# Side-chain preferences of a minibinder against a PadR family regulator

The target is a PadR family transcriptional regulator from Cyanophyceae, or possibly one domain of it: MAKQNQERFFDLSPKEEAVLSSVLYRKRYGLEIIDAVKEASGGRIELGFGSLYPTLHKLEKKGFLAAHWGEETPEERSGARRRYYRITGLGKKVLQEKRHFLNDLAVWQPVL

The starting design is a 63-residue minibinder: SILREIEDFLAFLAKFLAYFRRRRRRGGSSSSDDDDEEDILDAFRAILDDFREFLDRVREALQ

Co-folded model of the target and the binder:
């Protein structure tokens, strides 16, 4: 019966959370993740190129992301074999548990 | 800064290449080692392609 009761939302650094959230609903390649984080924050959060790949590597080792090669398309000139990252079921669960915790915290009141 | 970004990336690449060099030192005579080496090289190439695009964006921003 050992299974998913080891959910690890507190293993998620702020950079890891941003990267993981950026691929919640669609796969993205590295620079696209940088763009998504910058645009979604209105320019307030800029994920650096030099920190991106270590963050992706950590998330992949934790099992929260999976990488795969993108397919070539006629619209992309340069033989578009980019490495795409997609969220896993475990990654989705970790993000949802973090959001549930933050909501529970925000509404918490002492029992009297 | 751009210089900090490049420095951080080079540090990551050095760590990544150290992993690759360690695998070569183990005398990769196994066929599964060859497949792992190809996967690592492919990942390295994809990261370098993204880095080249990043540098192109920096160059365009300076124009």
């Amino acid at each position: 019966m050992a299974k998913q009761n080891q959910e690890r939302f507190f293993d998620l650094s702020p950079k890891e959370e941003a990267v993981l959230s950026s691929v919640l609903y669609r796969k993205r390649y590295g620079l696209e993740i940088i763009d998504a984080v910058k645009e979604a924050s209105g320019g307030r959060i800029e994920l650096g190129f030099g920190s991106l790949y270590p963050t992706l590597h950590k998330l992949e080792k934790k099992g929260f992301l999976a990488a795969h090669w993108g397919e070539e398309t006629p619209e992309e000139r340069s033989g578009a074999r980019r490495r795409y990252y997609r969220i896993t079921g475990l990654g989705k669960k970790v993000l949802q548990e973090k959001r549930h915790f933050l909501n529970d915290l925000a509404v918490w009141q002492p029992v009297l | 800064s751009i210089l900090r970004e490049i420095e951080d990336f080079l540090a990551f690449l050095a760590k990544f290449l150290a992993y690759f060099r360690r695998r070569r030192r183990r005398g990769g005579s196994s066929s599964s080692d060859d497949d792992d080496e190809e996967d690592i090289l492919d990942a390295f190439r994809a990261i370098l392609d993204d880095f080249r695009e990043f540098l192109d964006r920096v160059r365009e921003a300076l124009q």

The site on the target includes helical residues (Leu31, Asp35, Tyr53, Pro54, His57 and Lys61), strand residues (Trp69 and Arg83) and loops carrying Tyr29, Glu46 to Gly50, and Gly79 to Arg82. Initially, the binder's first helix lies along target Gly48 to Pro54, while its second runs from Trp69 past Tyr53 and Phe49 to Leu31.

All structures and outcomes described here are computed, so they are plausible expectations that no experiment has checked. Each trial mutates the current lead, the highest-ranking design up to that point.

## 1. I47R + F54P

Both mutations fall in the binder's second helix, where Ile47 rests against target Tyr53 and Phe54 against target Phe49. The variant ranks lower than the starting design and is dropped.

It cannot be placed reliably on the target, so its contacts are unknown. Arginine brings a long, charged side chain to a hydrophobic contact, while proline removes an aromatic ring and tends to break helices. Either could be responsible.

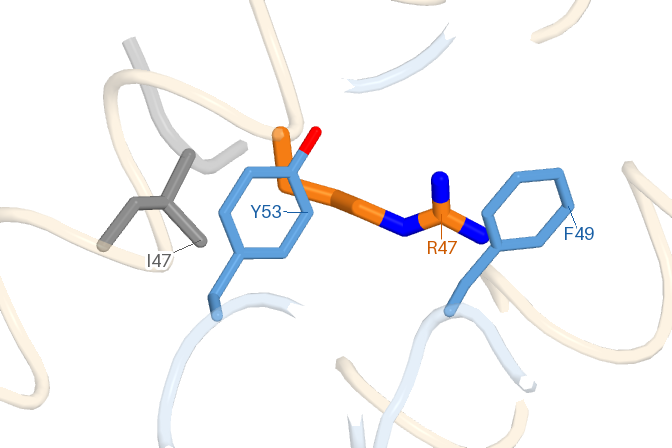
I47R beside target Phe49 and Tyr53, with the old side chain in gray, the new one in orange and target residues in blue. Dashes in these pictures mark polar contacts in a single prediction; a bond that most other predictions lack is treated as absent in the text.

## 2. D50W

Binder Asp50, in the second helix, touches target Leu31, Phe49 and Tyr53, with a hydrogen bond to Tyr53 and a salt bridge to Arg82. Tryptophan here gives a predicted loss, and aspartate stays.

No dependable binding mode emerges. A bulky indole probably neither fits the space nor replaces the polar interactions of the carboxylate.

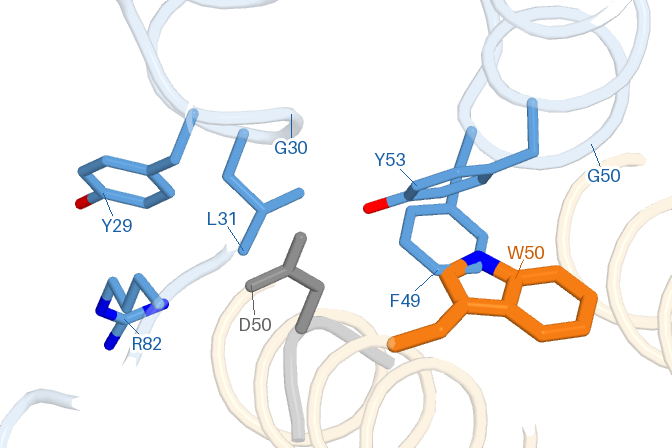
D50W, superimposed on the earlier design's pose, among target Tyr29, Leu31, Phe49, Tyr53 and Arg82.

## 3. E5A + R57K

In the first helix, binder Glu5 contacts target Gly48 and hydrogen-bonds to the backbone of Phe49 and Gly50. In the second, Arg57 lies against target Leu31 and pairs with Asp35. Predicted affinity decreases, leaving the starting design as the current lead.

The variant's position on the target is uncertain. Alanine cannot form side-chain hydrogen bonds, and lysine keeps the charge of arginine but not its reach or flat guanidinium group. The two effects cannot be separated.

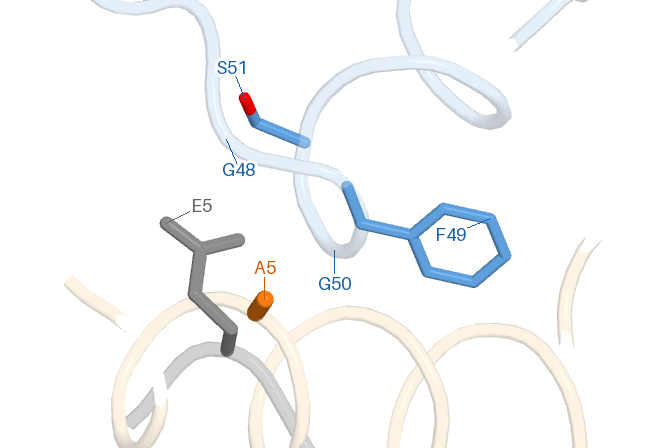
E5A, overlaid on the earlier design's pose, with target Gly48 to Ser51.

## 4. I40E

Binder Ile40 sits in the second helix and has no persistent contact with the target. With glutamate, the ranking is essentially unchanged, and the mutation is not kept.

Glu40 finds no steady partner either. Binder Glu5 loses its hydrogen bonds to the backbone of target Phe49 and Gly50, which suggests that they contribute little in this design.

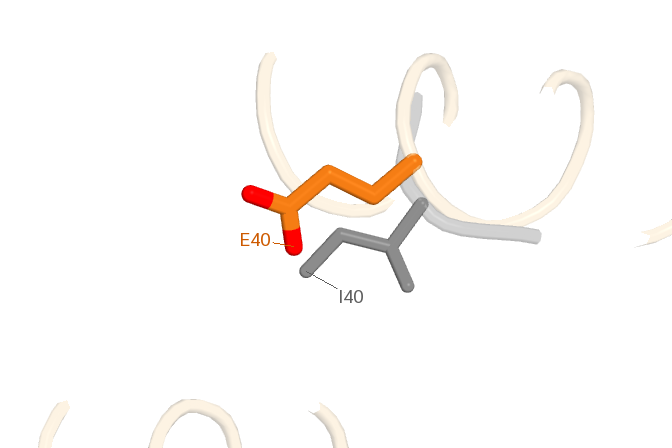
I40E, with no target residue near enough to be drawn.

## 5. I47A

This mutation trims binder Ile47, which leans on target Tyr53, to a methyl side chain. The result is a large predicted gain, and the variant becomes the current lead.

Ala47 still touches Tyr53, but the binder shifts. Its Asp36 gains a salt bridge to target Lys61, Ile40 reaches target His57, and Asp42 meets target Arg83, while Glu5 lets go of the target's Gly48 to Gly50 loop. Isoleucine may have propped the second helix away from the surface, so that a smaller residue lets its neighbours engage.

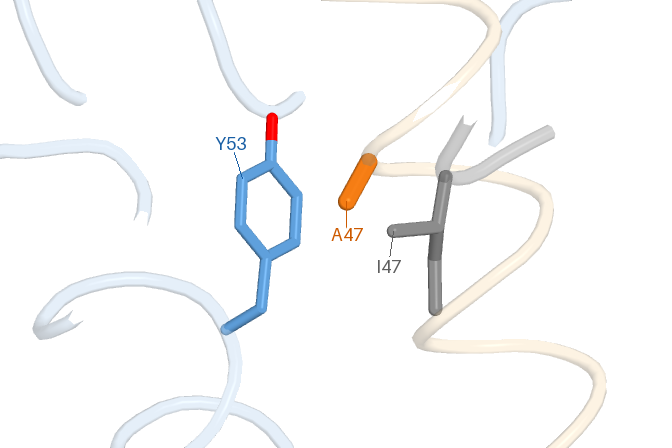
I47A next to target Tyr53.

## 6. F12W + R57Y

Binder Phe12, in the first helix, now covers target Gly50 and Pro54. Binder Arg57 hydrogen-bonds to target Tyr29, touches Leu31 and forms a salt bridge with Asp35. The double mutant ranks far lower and is discarded.

No trustworthy arrangement of the complex is found. Tryptophan may be too large to lie so close to the target's backbone, and tyrosine gives up the charge that complements Asp35. Neither mutation can be singled out.

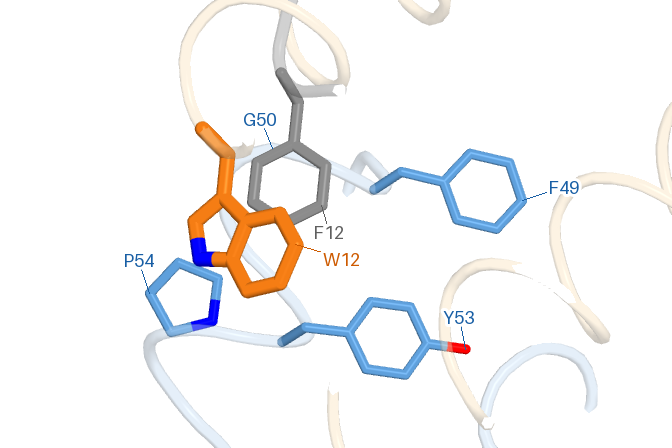
F12W with target Phe49, Gly50, Tyr53 and Pro54.

## 7. D8N + D36T

Binder Asp8, in the first helix, hydrogen-bonds to the backbone of target Phe49 and Gly50, and Asp36, in the second, pairs with target Lys61. Neutralizing both acids brings a predicted loss, so the current lead stands.

Asn8 only grazes the loop, and Thr36 has no lasting contact. Binder Asp50 picks up target Tyr29, but Asp49 and Arg52 lose target Arg81 and Gly79, respectively. A weaker hold on the loop is a plausible cause, since an amide accepts hydrogen bonds less strongly than a carboxylate, although the lost salt bridge may contribute.

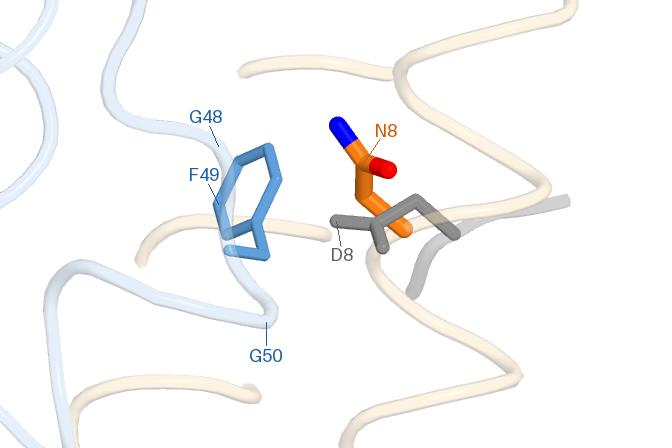
D8N alongside target Gly48, Phe49 and Gly50.

## 8. A43V + A47R

These binder alanines lie a turn apart in the second helix, with Ala43 just brushing target Tyr53 and Ala47 resting on it. Predicted affinity decreases sharply, and neither mutation is retained.

The variant has no well-defined placement. Arg47 is the likelier cause, because it appears in both this loss and that of trial 1, whereas shrinking the same residue gives a large predicted gain. It is not tested alone, however.

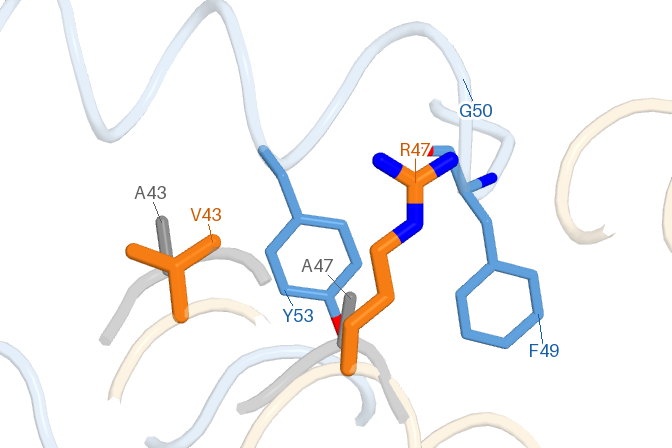
A43V + A47R with target Phe49, Gly50 and Tyr53.

## 9. F12T + D42L

Binder Phe12 contacts target Gly50 and Pro54. Asp42, in the second helix, lies against target Trp69 and Arg83 and forms a salt bridge with the latter. This variant ranks lower and is set aside.

Thr12 hydrogen-bonds to the backbone of target Phe49 and Gly50, and Leu42 keeps both neighbours without the salt bridge. Binder Phe9 also loses target Phe49, and Arg52 its bond to target Gly79. The new polar contacts apparently fail to make up for the lost packing or charge pairing.

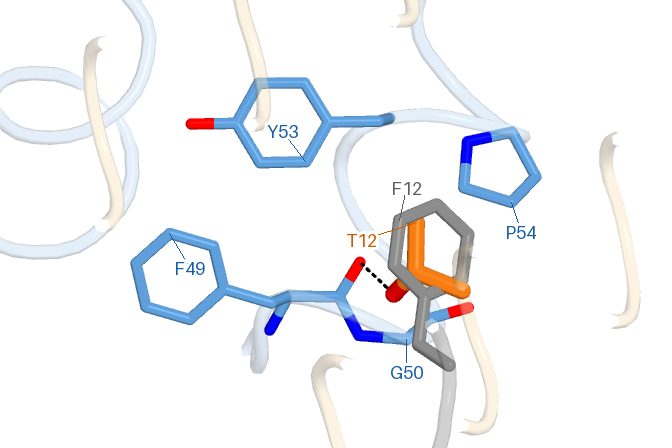
F12T near target Phe49, Gly50, Tyr53 and Pro54.

## 10. E5Q + A43I

In the current lead, Glu5 has no stable partner on the target, and Ala43 scarcely reaches target Tyr53. Predicted affinity increases, and both mutations are carried forward.

Gln5 hydrogen-bonds to the backbone of target Leu47 and Phe49 and lies against Phe49. Ile43 packs against target Tyr53 and His57, while binder Ile40 leaves His57. The backbone of binder Ser1 also bonds to target Glu46. Glutamine can both donate and accept hydrogen bonds, which suits an exposed backbone, and isoleucine seems to fill space that alanine leaves empty. Either or both may account for the gain.

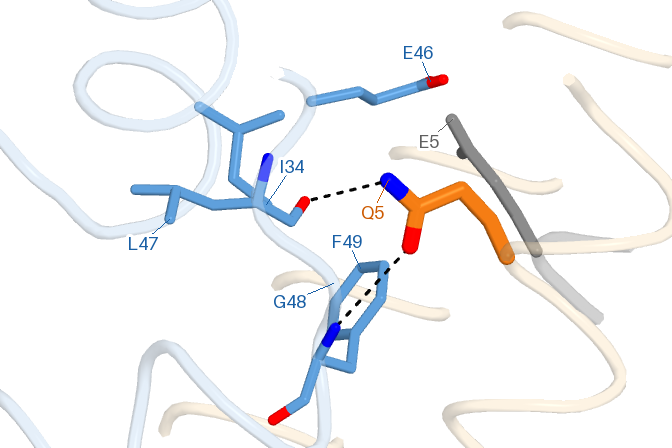
E5Q with target Ile34 and Glu46 to Phe49.

## 11. D36P

Binder Asp36 now makes only glancing contact with target Lys61. Proline leaves predicted affinity about level and is not adopted.

Pro36 makes no sustained contact. The position lies early in the second helix, where proline is generally easier to accommodate. Its tolerance hints that the loss in trial 7 owes more to D8N, though the background differs.

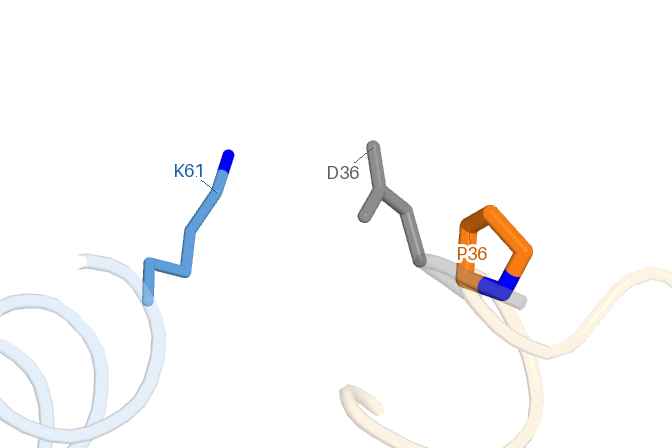
D36P and target Lys61.

## 12. D8E

Binder Asp8, which at this stage touches only target Gly48, is lengthened by a methylene group. The variant ranks about the same, so the current lead is unchanged.

Glu8 extends along target Gly48, Phe49 and Gly50, and bonds to the Gly50 backbone through both its side chain and its main chain. These richer contacts do not explain the flat outcome.

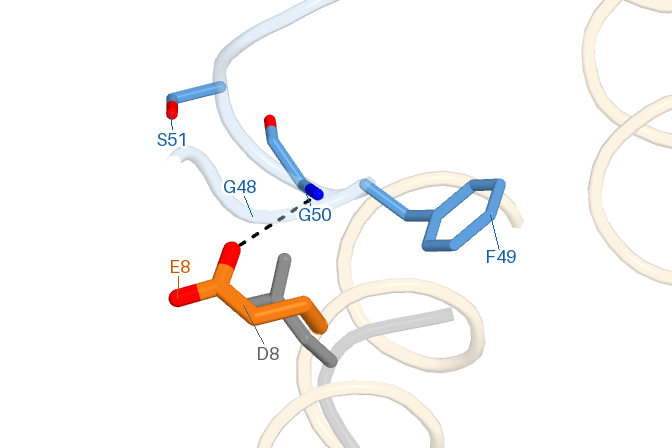
D8E beside target Gly48 to Ser51.

## 13. D8E + F12L

The same mutation at binder Asp8, next to target Gly48, is now combined with leucine in place of Phe12, which sits on target Tyr53 and Pro54. Together they yield a predicted gain, and this variant takes over as the current lead.

Glu8 repeats its contacts from trial 12, and Leu12 keeps Tyr53 and Pro54. Because D8E alone is neutral, F12L makes the difference, by itself or in cooperation with Glu8. A medium-sized hydrophobic residue may fit best here, consistent with the losses of the variants containing larger tryptophan or smaller, polar threonine.

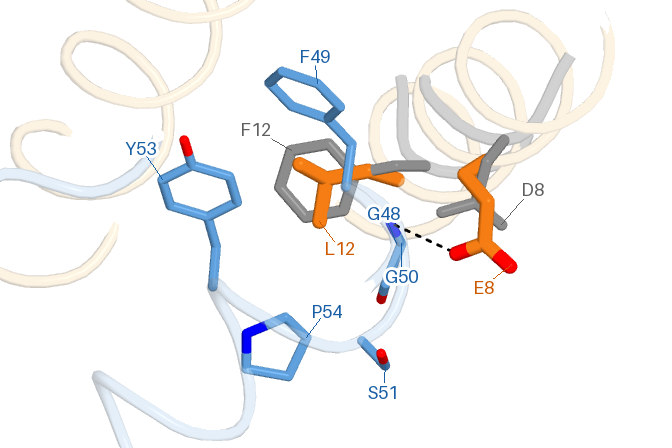
D8E + F12L with target Gly48 to Ser51, Tyr53 and Pro54.

## 14. D42A + D56E

Binder Asp42 touches target Trp69 and pairs with Arg83, whereas Asp56, further along the second helix, has no regular contact. There is no appreciable predicted change, and both aspartates remain.

Ala42 only skims Trp69 and Arg83, and Glu56 stays uninvolved. The salt bridge appears dispensable, perhaps because water competes for the charges. This points tentatively to F12T as the costlier mutation in trial 9.

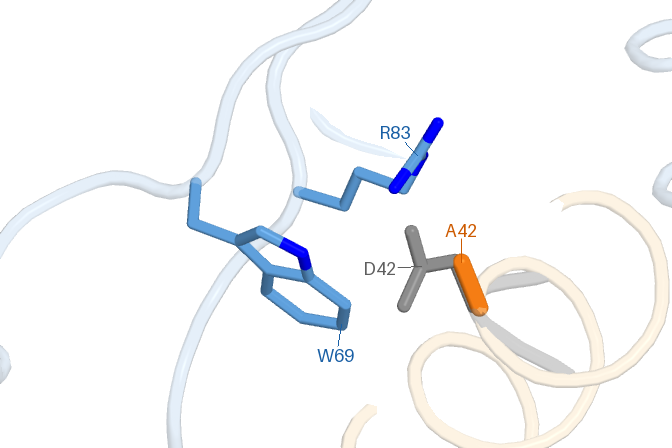
D42A facing target Trp69 and Arg83.

## 15. D33A

Binder Asp33 lies early in the second helix, without a consistent target contact. The alanine variant ranks alongside the current lead and does not replace it.

Ala33 is equally unengaged, so this charge probably matters little to the interface.

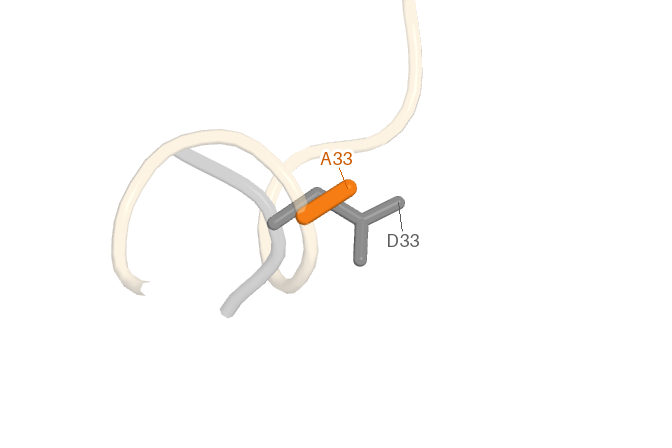
D33A, with no target residue within drawing distance.

## 16. D39A + R45F

In the second helix, binder Asp39 lightly touches target His57 and Lys61, and Arg45 lies on target Trp69. Predicted affinity holds roughly steady, and the pair is not taken up.

Ala39 still brushes His57, Phe45 maintains the contact with Trp69, and binder Asp49 gains target Arg81. Both guanidinium and phenyl groups can lie against an indole, which may make the exchange an even one.

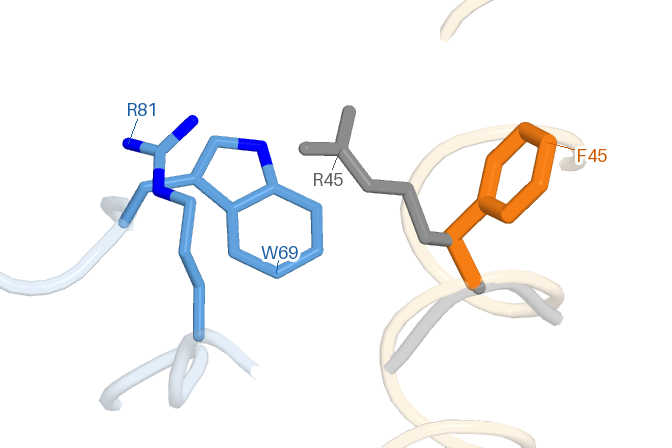
R45F with target Trp69 and Arg81.

## The final design and what the target favors

The best design overall comes from trial 13. It carries E5Q + D8E + F12L + A43I + I47A, ranks far higher than the start and has a confidently predicted interface.

Its sequence is: SILRQIEEFLALLAKFLAYFRRRRRRGGSSSSDDDDEEDILDIFRAALDDFREFLDRVREALQ

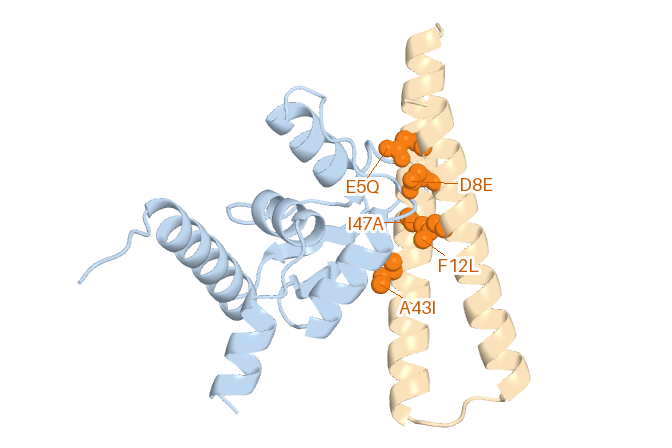
The whole final complex, with the target in pale blue, the binder in pale orange and side chains that differ from the start as orange spheres.

The predictions favor a closely fitted hydrophobic face around target Phe49 and Tyr53. The clearest preference is for a small residue, alanine, at binder position 47. Leucine is favored at 12, at least alongside Glu8, and isoleucine at 43 helps or is tolerated alongside Gln5. Binder Phe9, Phe51 and Phe54 gather around target Phe49, although none is tested alone.

Around this core, the predictions favor polar groups matched to the target. Binder Gln5 and Glu8 hydrogen-bond to the backbone of the Leu47 to Gly50 loop. A compact acid at 50 bonds to target Tyr53 and the backbone of Gly30 and Leu31, while binder Glu53 and Arg57 pair with target Arg82 and Asp35. Binder positions 33, 36, 39, 40, 42, 45 and 56 each accept a substitution with little predicted effect.

The predictions argue against tryptophan at 50 and bulk at 47. With less certainty, because the evidence comes from paired mutations, they also disfavor proline at 54, tryptophan or threonine at 12, alanine at 5, asparagine at 8 and replacement of Arg57.